# Nanobody mutants against a Thorarchaeota 4Fe-4S protein

The target was the 4Fe-4S dicluster domain-containing protein from a Thorarchaeota archaeon.

Target sequence: MPKKAKRIIVDTKLCKGCHICISVCPYGVLRKDDEVDNRGFFLPIVYDLEACKVCRLCEMECPDFAICVVE

Starting nanobody, numbered sequentially like the target: QVQLAETGGGLVQPGGARTLSCAASESLSSLRKVGWYRQAPGKPRELVAEIRRDGTINYGDSLKGRFTISRDNAANTVNLQMNNLAPEDTALYYCNALLNEEITLYLYWGQGTQVTVSS

Predicted structure:
């Protein structure tokens, strides 16, 4: 049975906009924002939660510990 | 989270007009932006129009003034007026909305409404 994510949390106070999470996601769940935040970073957005397969690559690869997947 | 419901799709004759409506389960004032996208078979999803909370509007490149996005705060809907429709406008049209869910930016999508322009 495929796993389903209830939500993905990106803590925008911890995230520094490196976008590793976007590049490692094989399912297109995350996209880069088109506006900078108040620190000047283009933050990731949860673009298509329904496409998430709960592989947790984004979670494991984030150097700032800013993203997690919630089942 | 926000739920989005598109209405107004269907079959249209070439040169015809149609208005799509997107009803949101949350107040439009809580949404950073609301947009319309479309996807034709075998093609990537493309921007049709979006309207930001401050009223700034952005249109997709291929639409050249035939489509108008507007916000109806009383009805809590975002509407897409489409004029002079052609077979190339045949697609599944999706509403989406961007908002903060506490600390995370989420883009929510509706189920889509099919617009088919007959040949």
């Amino acid at each position: 049975m495929p796993k389903k994510a209830k939500r993905i949390i990106v803590d925008t106070k911890l995230c520094k906009g490196c976008h590793i999470c976007i590049s490692v996601c094989p399912y297109g769940v995350l996209r880069k924002d088109d506006e900078v935040d108040n620190r000047g970073f283009f933050l990731p957005i949860v673009y298509d939660l329904e496409a998430c397969k709960v592989c947790r690559l984004c979670e494991m690869e984030c150097p700032d510990f800013a993203i997690c997947v919630v089942e | 989270q926000v739920q989005l419901a598109e209405t107004g799709g269907g079959l249209v004759q070439p040169g015809g007009a149609r208005t799509l409506s997107c009803a949101a389960s949350e107040s439009l004032s809580s949404l950073r932006k609301v947009g319309w996208y479309r996807q034709a078979p075998g093609k990537p999803r493309e921007l049709v129009a979006e309207i930001r909370r401050d009223g700034t509007i952005n249109y997709g490149d291929s639409l050249k003034g035939r489509f108008t996005i507007s916000r109806d705060n009383a009805a809590n809907t975002v509407n897409l007026q489409m004029n002079n429709l052609a077979p190339e406008d045949t697609a599944l049209y999706y509403c989406n909305a961007l908002l903060n869910e506490e600390i995370t930016l989420y883009l929510y999508w509706g189920q889509g409404t099919q617009v088919t322009v007959s040949s």

All structures and outcomes here were computed, and none has been tested experimentally.

## 1. T104E

In the prediction, T104E seemed to diminish affinity. The binder's T104, in CDR3, had rested against target I9 and V10 and hydrogen-bonded to the V10 backbone. The mutant could not be placed reliably on the target. Glutamate lacks threonine's hydroxyl and probably brought an unwelcome charge to a hydrophobic strand.

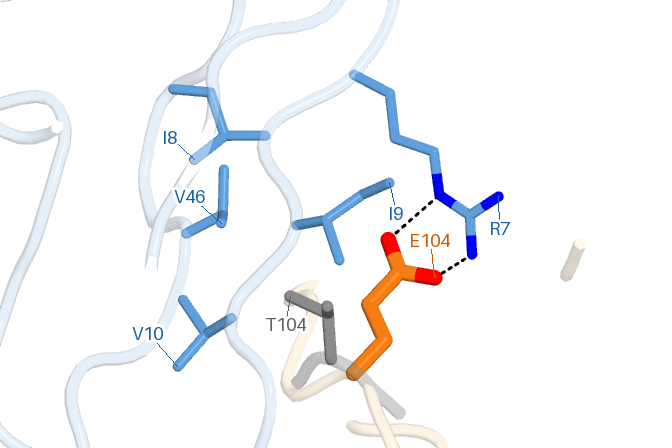
T104E near target I8, I9, V10 and V46, with the old side chain gray, the new one orange and target residues blue. In every panel, a dashed line is a polar contact in that particular model; the text follows the consensus of the predictions, so the two can differ.

## 2. R32G

R32G weakened predicted binding to the target. In CDR1, R32 had formed salt bridges with the target's acidic loop of D33, D34 and E35, and also lay against E35. Glycine offers neither charge nor reach, which may explain why no dependable binding pose emerged.

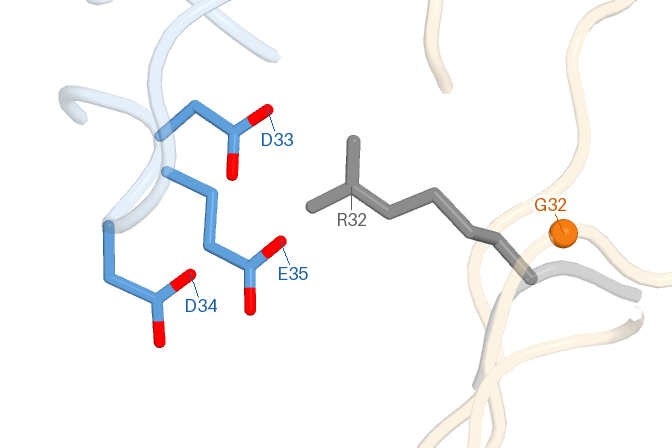
R32G beside target D33, D34 and E35.

## 3. R32Y

The R32Y mutation compromised computed affinity for the target, and the pose became uncertain. Tyrosine is large and can hydrogen-bond but cannot replace arginine's salt bridges, so bulk alone apparently did not satisfy the acidic loop.

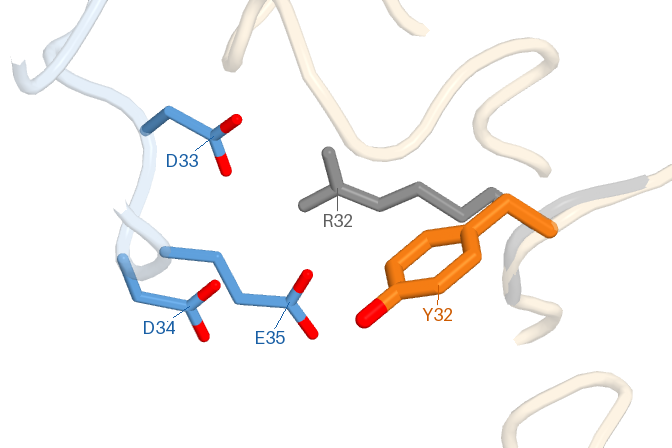
R32Y, laid onto the earlier design's pose, with target D33, D34 and E35.

## 4. K33F

It seemed that K33F, when placed in the running best, was unfavorable to modelled binding. The binder's K33, also in CDR1, had made a salt bridge with target D34. Phenylalanine left no trustworthy pose, plausibly because a nonpolar ring is a poor partner for a carboxylate.

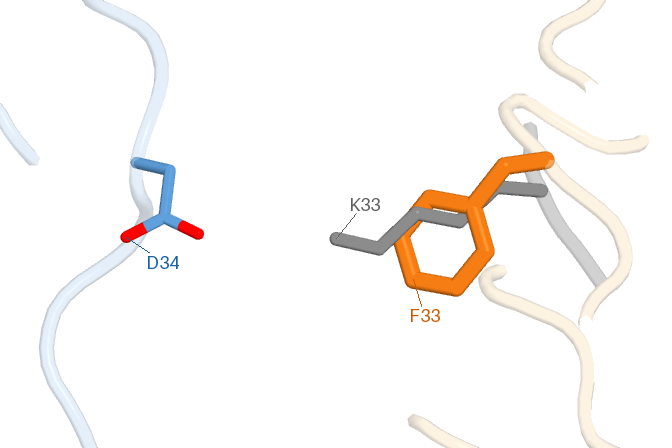
K33F next to target D34.

## 5. R32Q

The predicted interaction made by the R32Q variant lost strength against the running best. Glutamine is polar and flexible but neutral, and the complex again could not be modelled with confidence. Hydrogen bonding alone seemed an inadequate substitute for the salt bridges to target D33, D34 and E35.

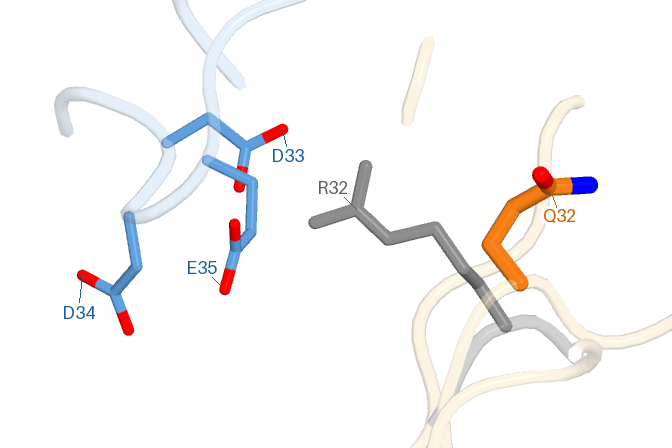
R32Q facing target D33, D34 and E35.

## 6. I103M

I103M seemed to leave predicted affinity about intact. The CDR3 isoleucine had touched target I9 and D11, whereas methionine leaned on target K13. One contact may have compensated for the other, and the running best kept I103.

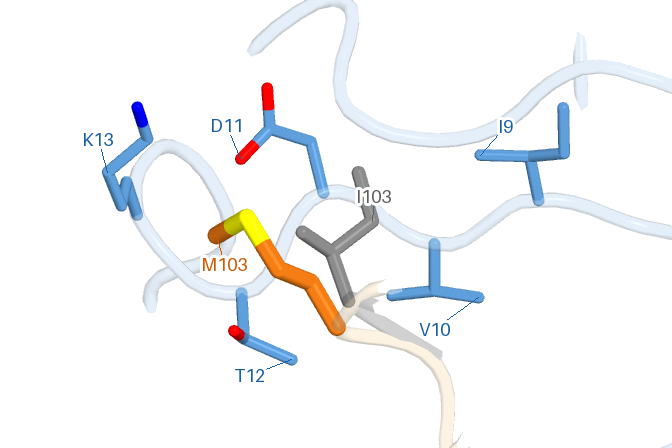
I103M along target I9 through K13.

## 7. T104I

T104I weakened computed binding to the target and gave no reliable pose. Isoleucine keeps threonine's branched shape and should suit target I9 and V10, but its side chain cannot hydrogen-bond to the V10 backbone. Together with T104E, this suggested that the small hydroxyl-bearing side chain mattered.

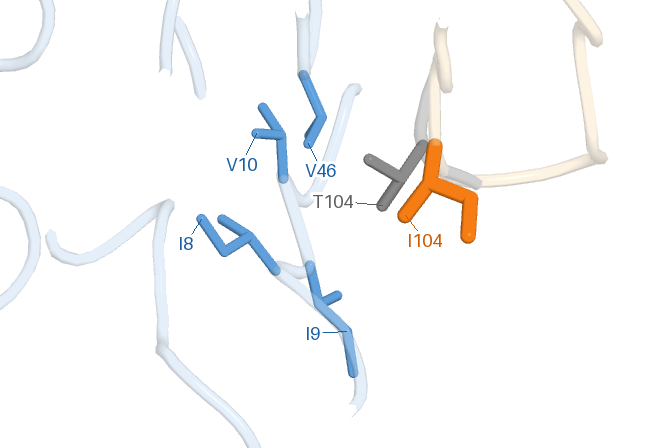
T104I among target I8, I9, V10 and V46.

## 8. E102S

The E102S mutation essentially spared predicted affinity for the target. E102 in CDR3 had only grazed target R7, and serine made no lasting contact, so there was probably little to lose. The swap was not kept.

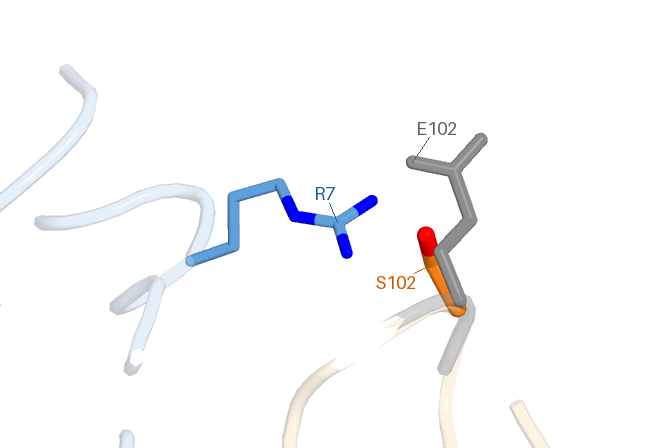
E102S near target R7.

## 9. R32H

It seemed that R32H, in the running best, was unfavorable to predicted binding, and the pose was unresolved. Histidine is shorter than arginine and mostly uncharged at neutral pH. Like the earlier replacements, it likely left the target's acidic loop short of positive charge.

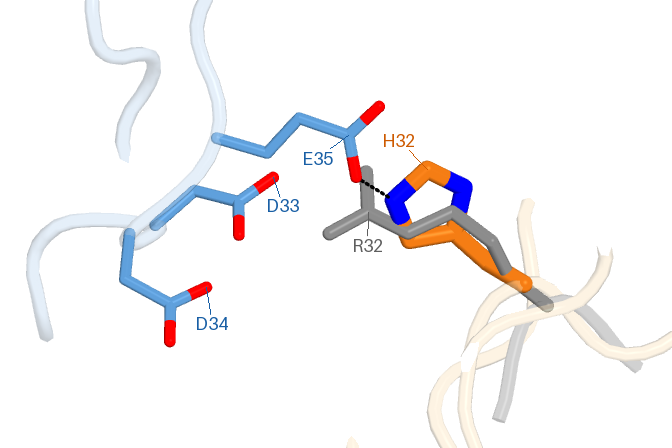
R32H opposite target D33, D34 and E35.

## 10. I103Y

The modelled interaction made by the I103Y variant roughly kept the strength of the running best. Like methionine, tyrosine traded contact with target I9 and D11 for contact with K13. The position appeared tolerant of different shapes, and the swap was not carried forward.

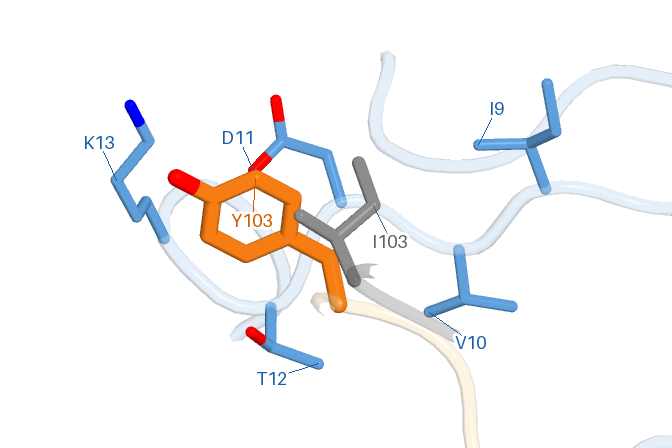
I103Y alongside target I9 through K13.

## 11. L98I/I103Y

L98I/I103Y seemed to diminish computed affinity. In CDR3, L98 had sat against target I45, and I103 against I9 and D11, but the mutant had no convincing pose. Since I103Y alone had been tolerated, suspicion fell on L98I or on the combination. Branching closer to the backbone may have spoiled the fit at position 98. The starting design remained the running best.

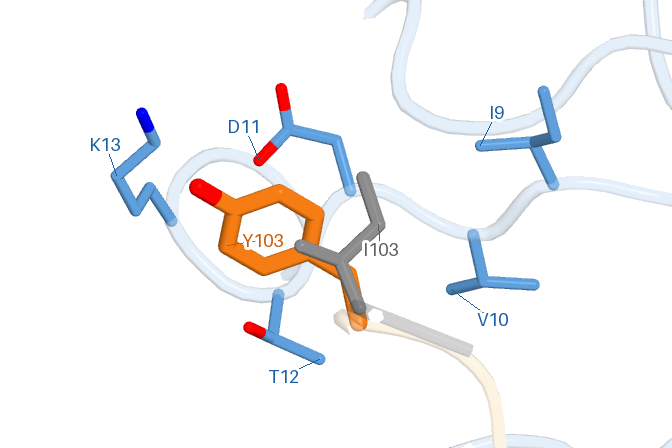
The I103Y swap of this mutant, with target I9 through K13.

## 12. L105K

L105K greatly strengthened predicted binding to the target. L105 in CDR3 had lain against target I45 and shared a backbone hydrogen bond with V46. Lysine preserved both and added a salt bridge to target D33. It likely suited this spot because its hydrocarbon stem could cover I45 while its charged tip reached the acidic loop.

Elsewhere, binder E101 gained a salt bridge with target R7, and R52 in CDR2 stopped pressing against target E35. This mutant became the running best.

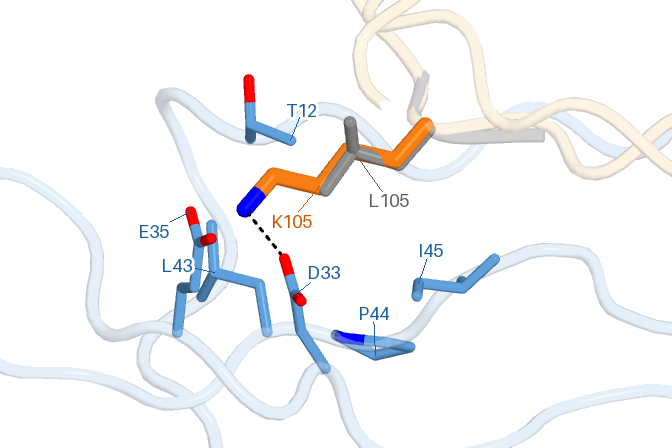
L105K with target T12, D33, E35, L43, P44 and I45.

## 13. L107M

The L107M mutation boosted predicted affinity for the target. Like leucine, methionine at this CDR3 position made a backbone hydrogen bond with target V46 and nestled against Y47. The unchanged contacts did not explain the gain, although a flexible, sulfur-containing chain may fit an aromatic ring better. L107M joined L105K in the running best.

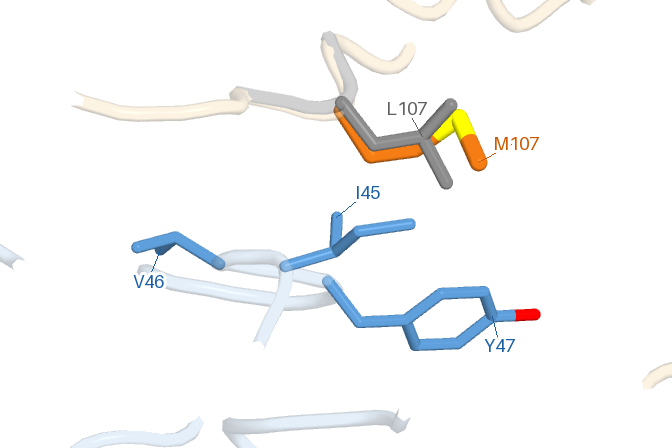
L107M beside target I45, V46 and Y47.

## 14. L98F

It seemed that L98F, added to the running best, was unfavorable to computed binding. Phenylalanine retained leucine's contact with target I45, and binder M107 now touched I45 too, so lost contacts were not the explanation. Along with the L98I mutant, this hinted that shape mattered here beyond hydrophobicity.

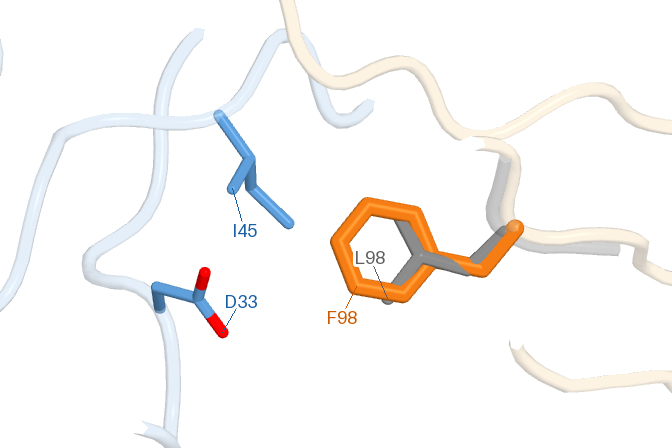
L98F near target D33 and I45.

## 15. E101I

The predicted interaction made by the E101I variant lost strength against the running best. Isoleucine gave up the CDR3 glutamate's salt bridge with target R7 and found no stable partner. Binder I103 gained contact with target I9, but R32 lost its salt bridge with D34 and its close contact with E35. These lost interactions probably outweighed the hydrophobic gain.

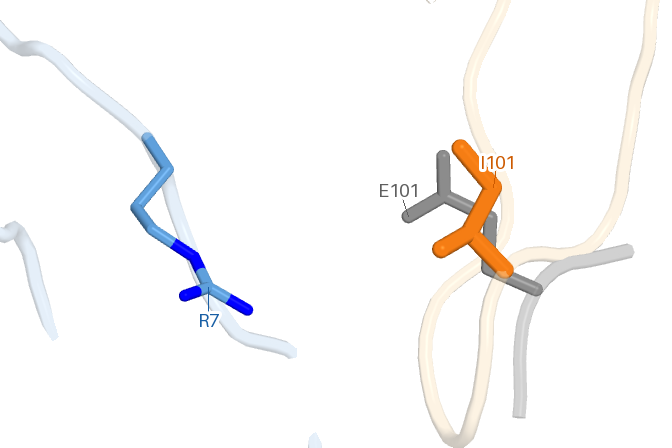
E101I next to target R7.

## 16. Y108M

Y108M seemed to diminish modelled affinity sharply. Y108 in CDR3 had merely brushed target R7, and methionine had no persistent contact. Further along the loop, binder I103 lost its contact with target D11 and its backbone hydrogen bonding with T12. So large an effect from so marginal a contact suggested that the tyrosine helped hold CDR3 in shape.

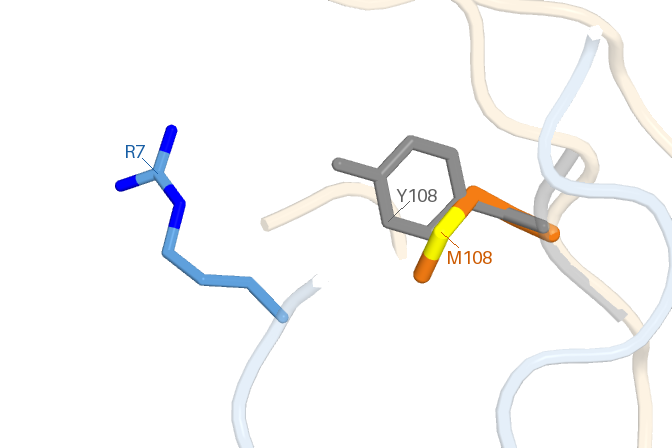
Y108M close to target R7.

## 17. R32K/I103G

R32K/I103G strengthened predicted binding to the target. Unlike R32, which had bridged to target D33, D34 and E35, K32 made no consistent contact. I103 had touched target D11 and hydrogen-bonded with T12 through the backbone, whereas G103 only skimmed T12. Binder L98 also lost contact with target I45. Meanwhile, K105 settled against target D33 and gained a salt bridge to E35.

K105 may have taken over part of R32's role, which the starting design's L105 could not have done. Neither swap was tried alone, so neither could be given the credit. Both were kept.

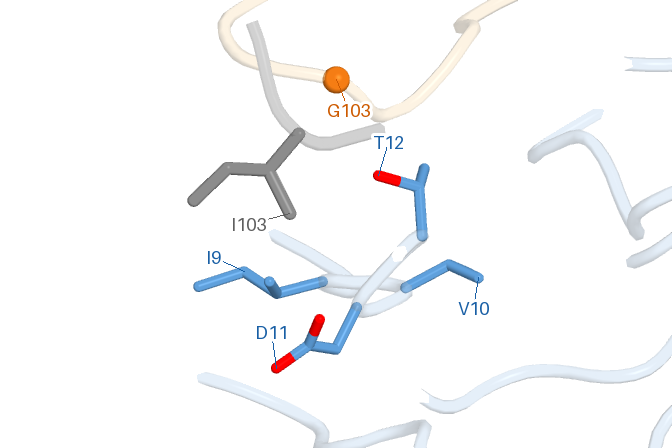
The I103G swap of this mutant, with target I9, V10, D11 and T12.

## Final design

The best design overall was R32K/I103G/L105K/L107M. It was predicted to bind far better than the start, with a confidently modelled interface.

Final sequence: QVQLAETGGGLVQPGGARTLSCAASESLSSLKKVGWYRQAPGKPRELVAEIRRDGTINYGDSLKGRFTISRDNAANTVNLQMNNLAPEDTALYYCNALLNEEGTKYMYWGQGTQVTVSS

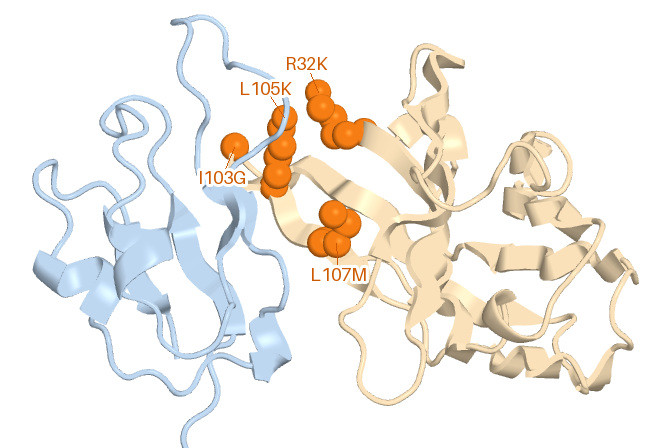
The final complex, with the target pale blue, the binder pale orange and side chains that differ from the start as orange spheres.

## What the target wanted from a binder

The predictions favored a CDR3 laid along the target's strands and hydrogen-bonded to their backbone: binder T104 to V10, Y106 to I8, and K105 and M107 to V46. Framework W109 continued this pattern at target Y47. Position 104 did best with threonine, probably for its hydroxyl, and 107 with methionine against Y47. The aromatic Y106 and W109 covered target V46 and Y47 but were never varied.

At the target's D33–E35 loop, the predictions favored positive charge. Lysine at 105 gave the largest gain, spanning hydrophobic I45 and acidic D33 and E35. Binder K33 bridged to D34, and R52 to D34 and E35. Binder E50 remained near the like-charged D34, an untested possible liability.

Swaps to avoid were glutamate or isoleucine at 104, phenylalanine at 33, and neutral residues at 32, at least without K105. The predictions also favored keeping L98, E101 and especially Y108, although none was a main contact in the final complex. Positions 102 and 103 were the most forgiving.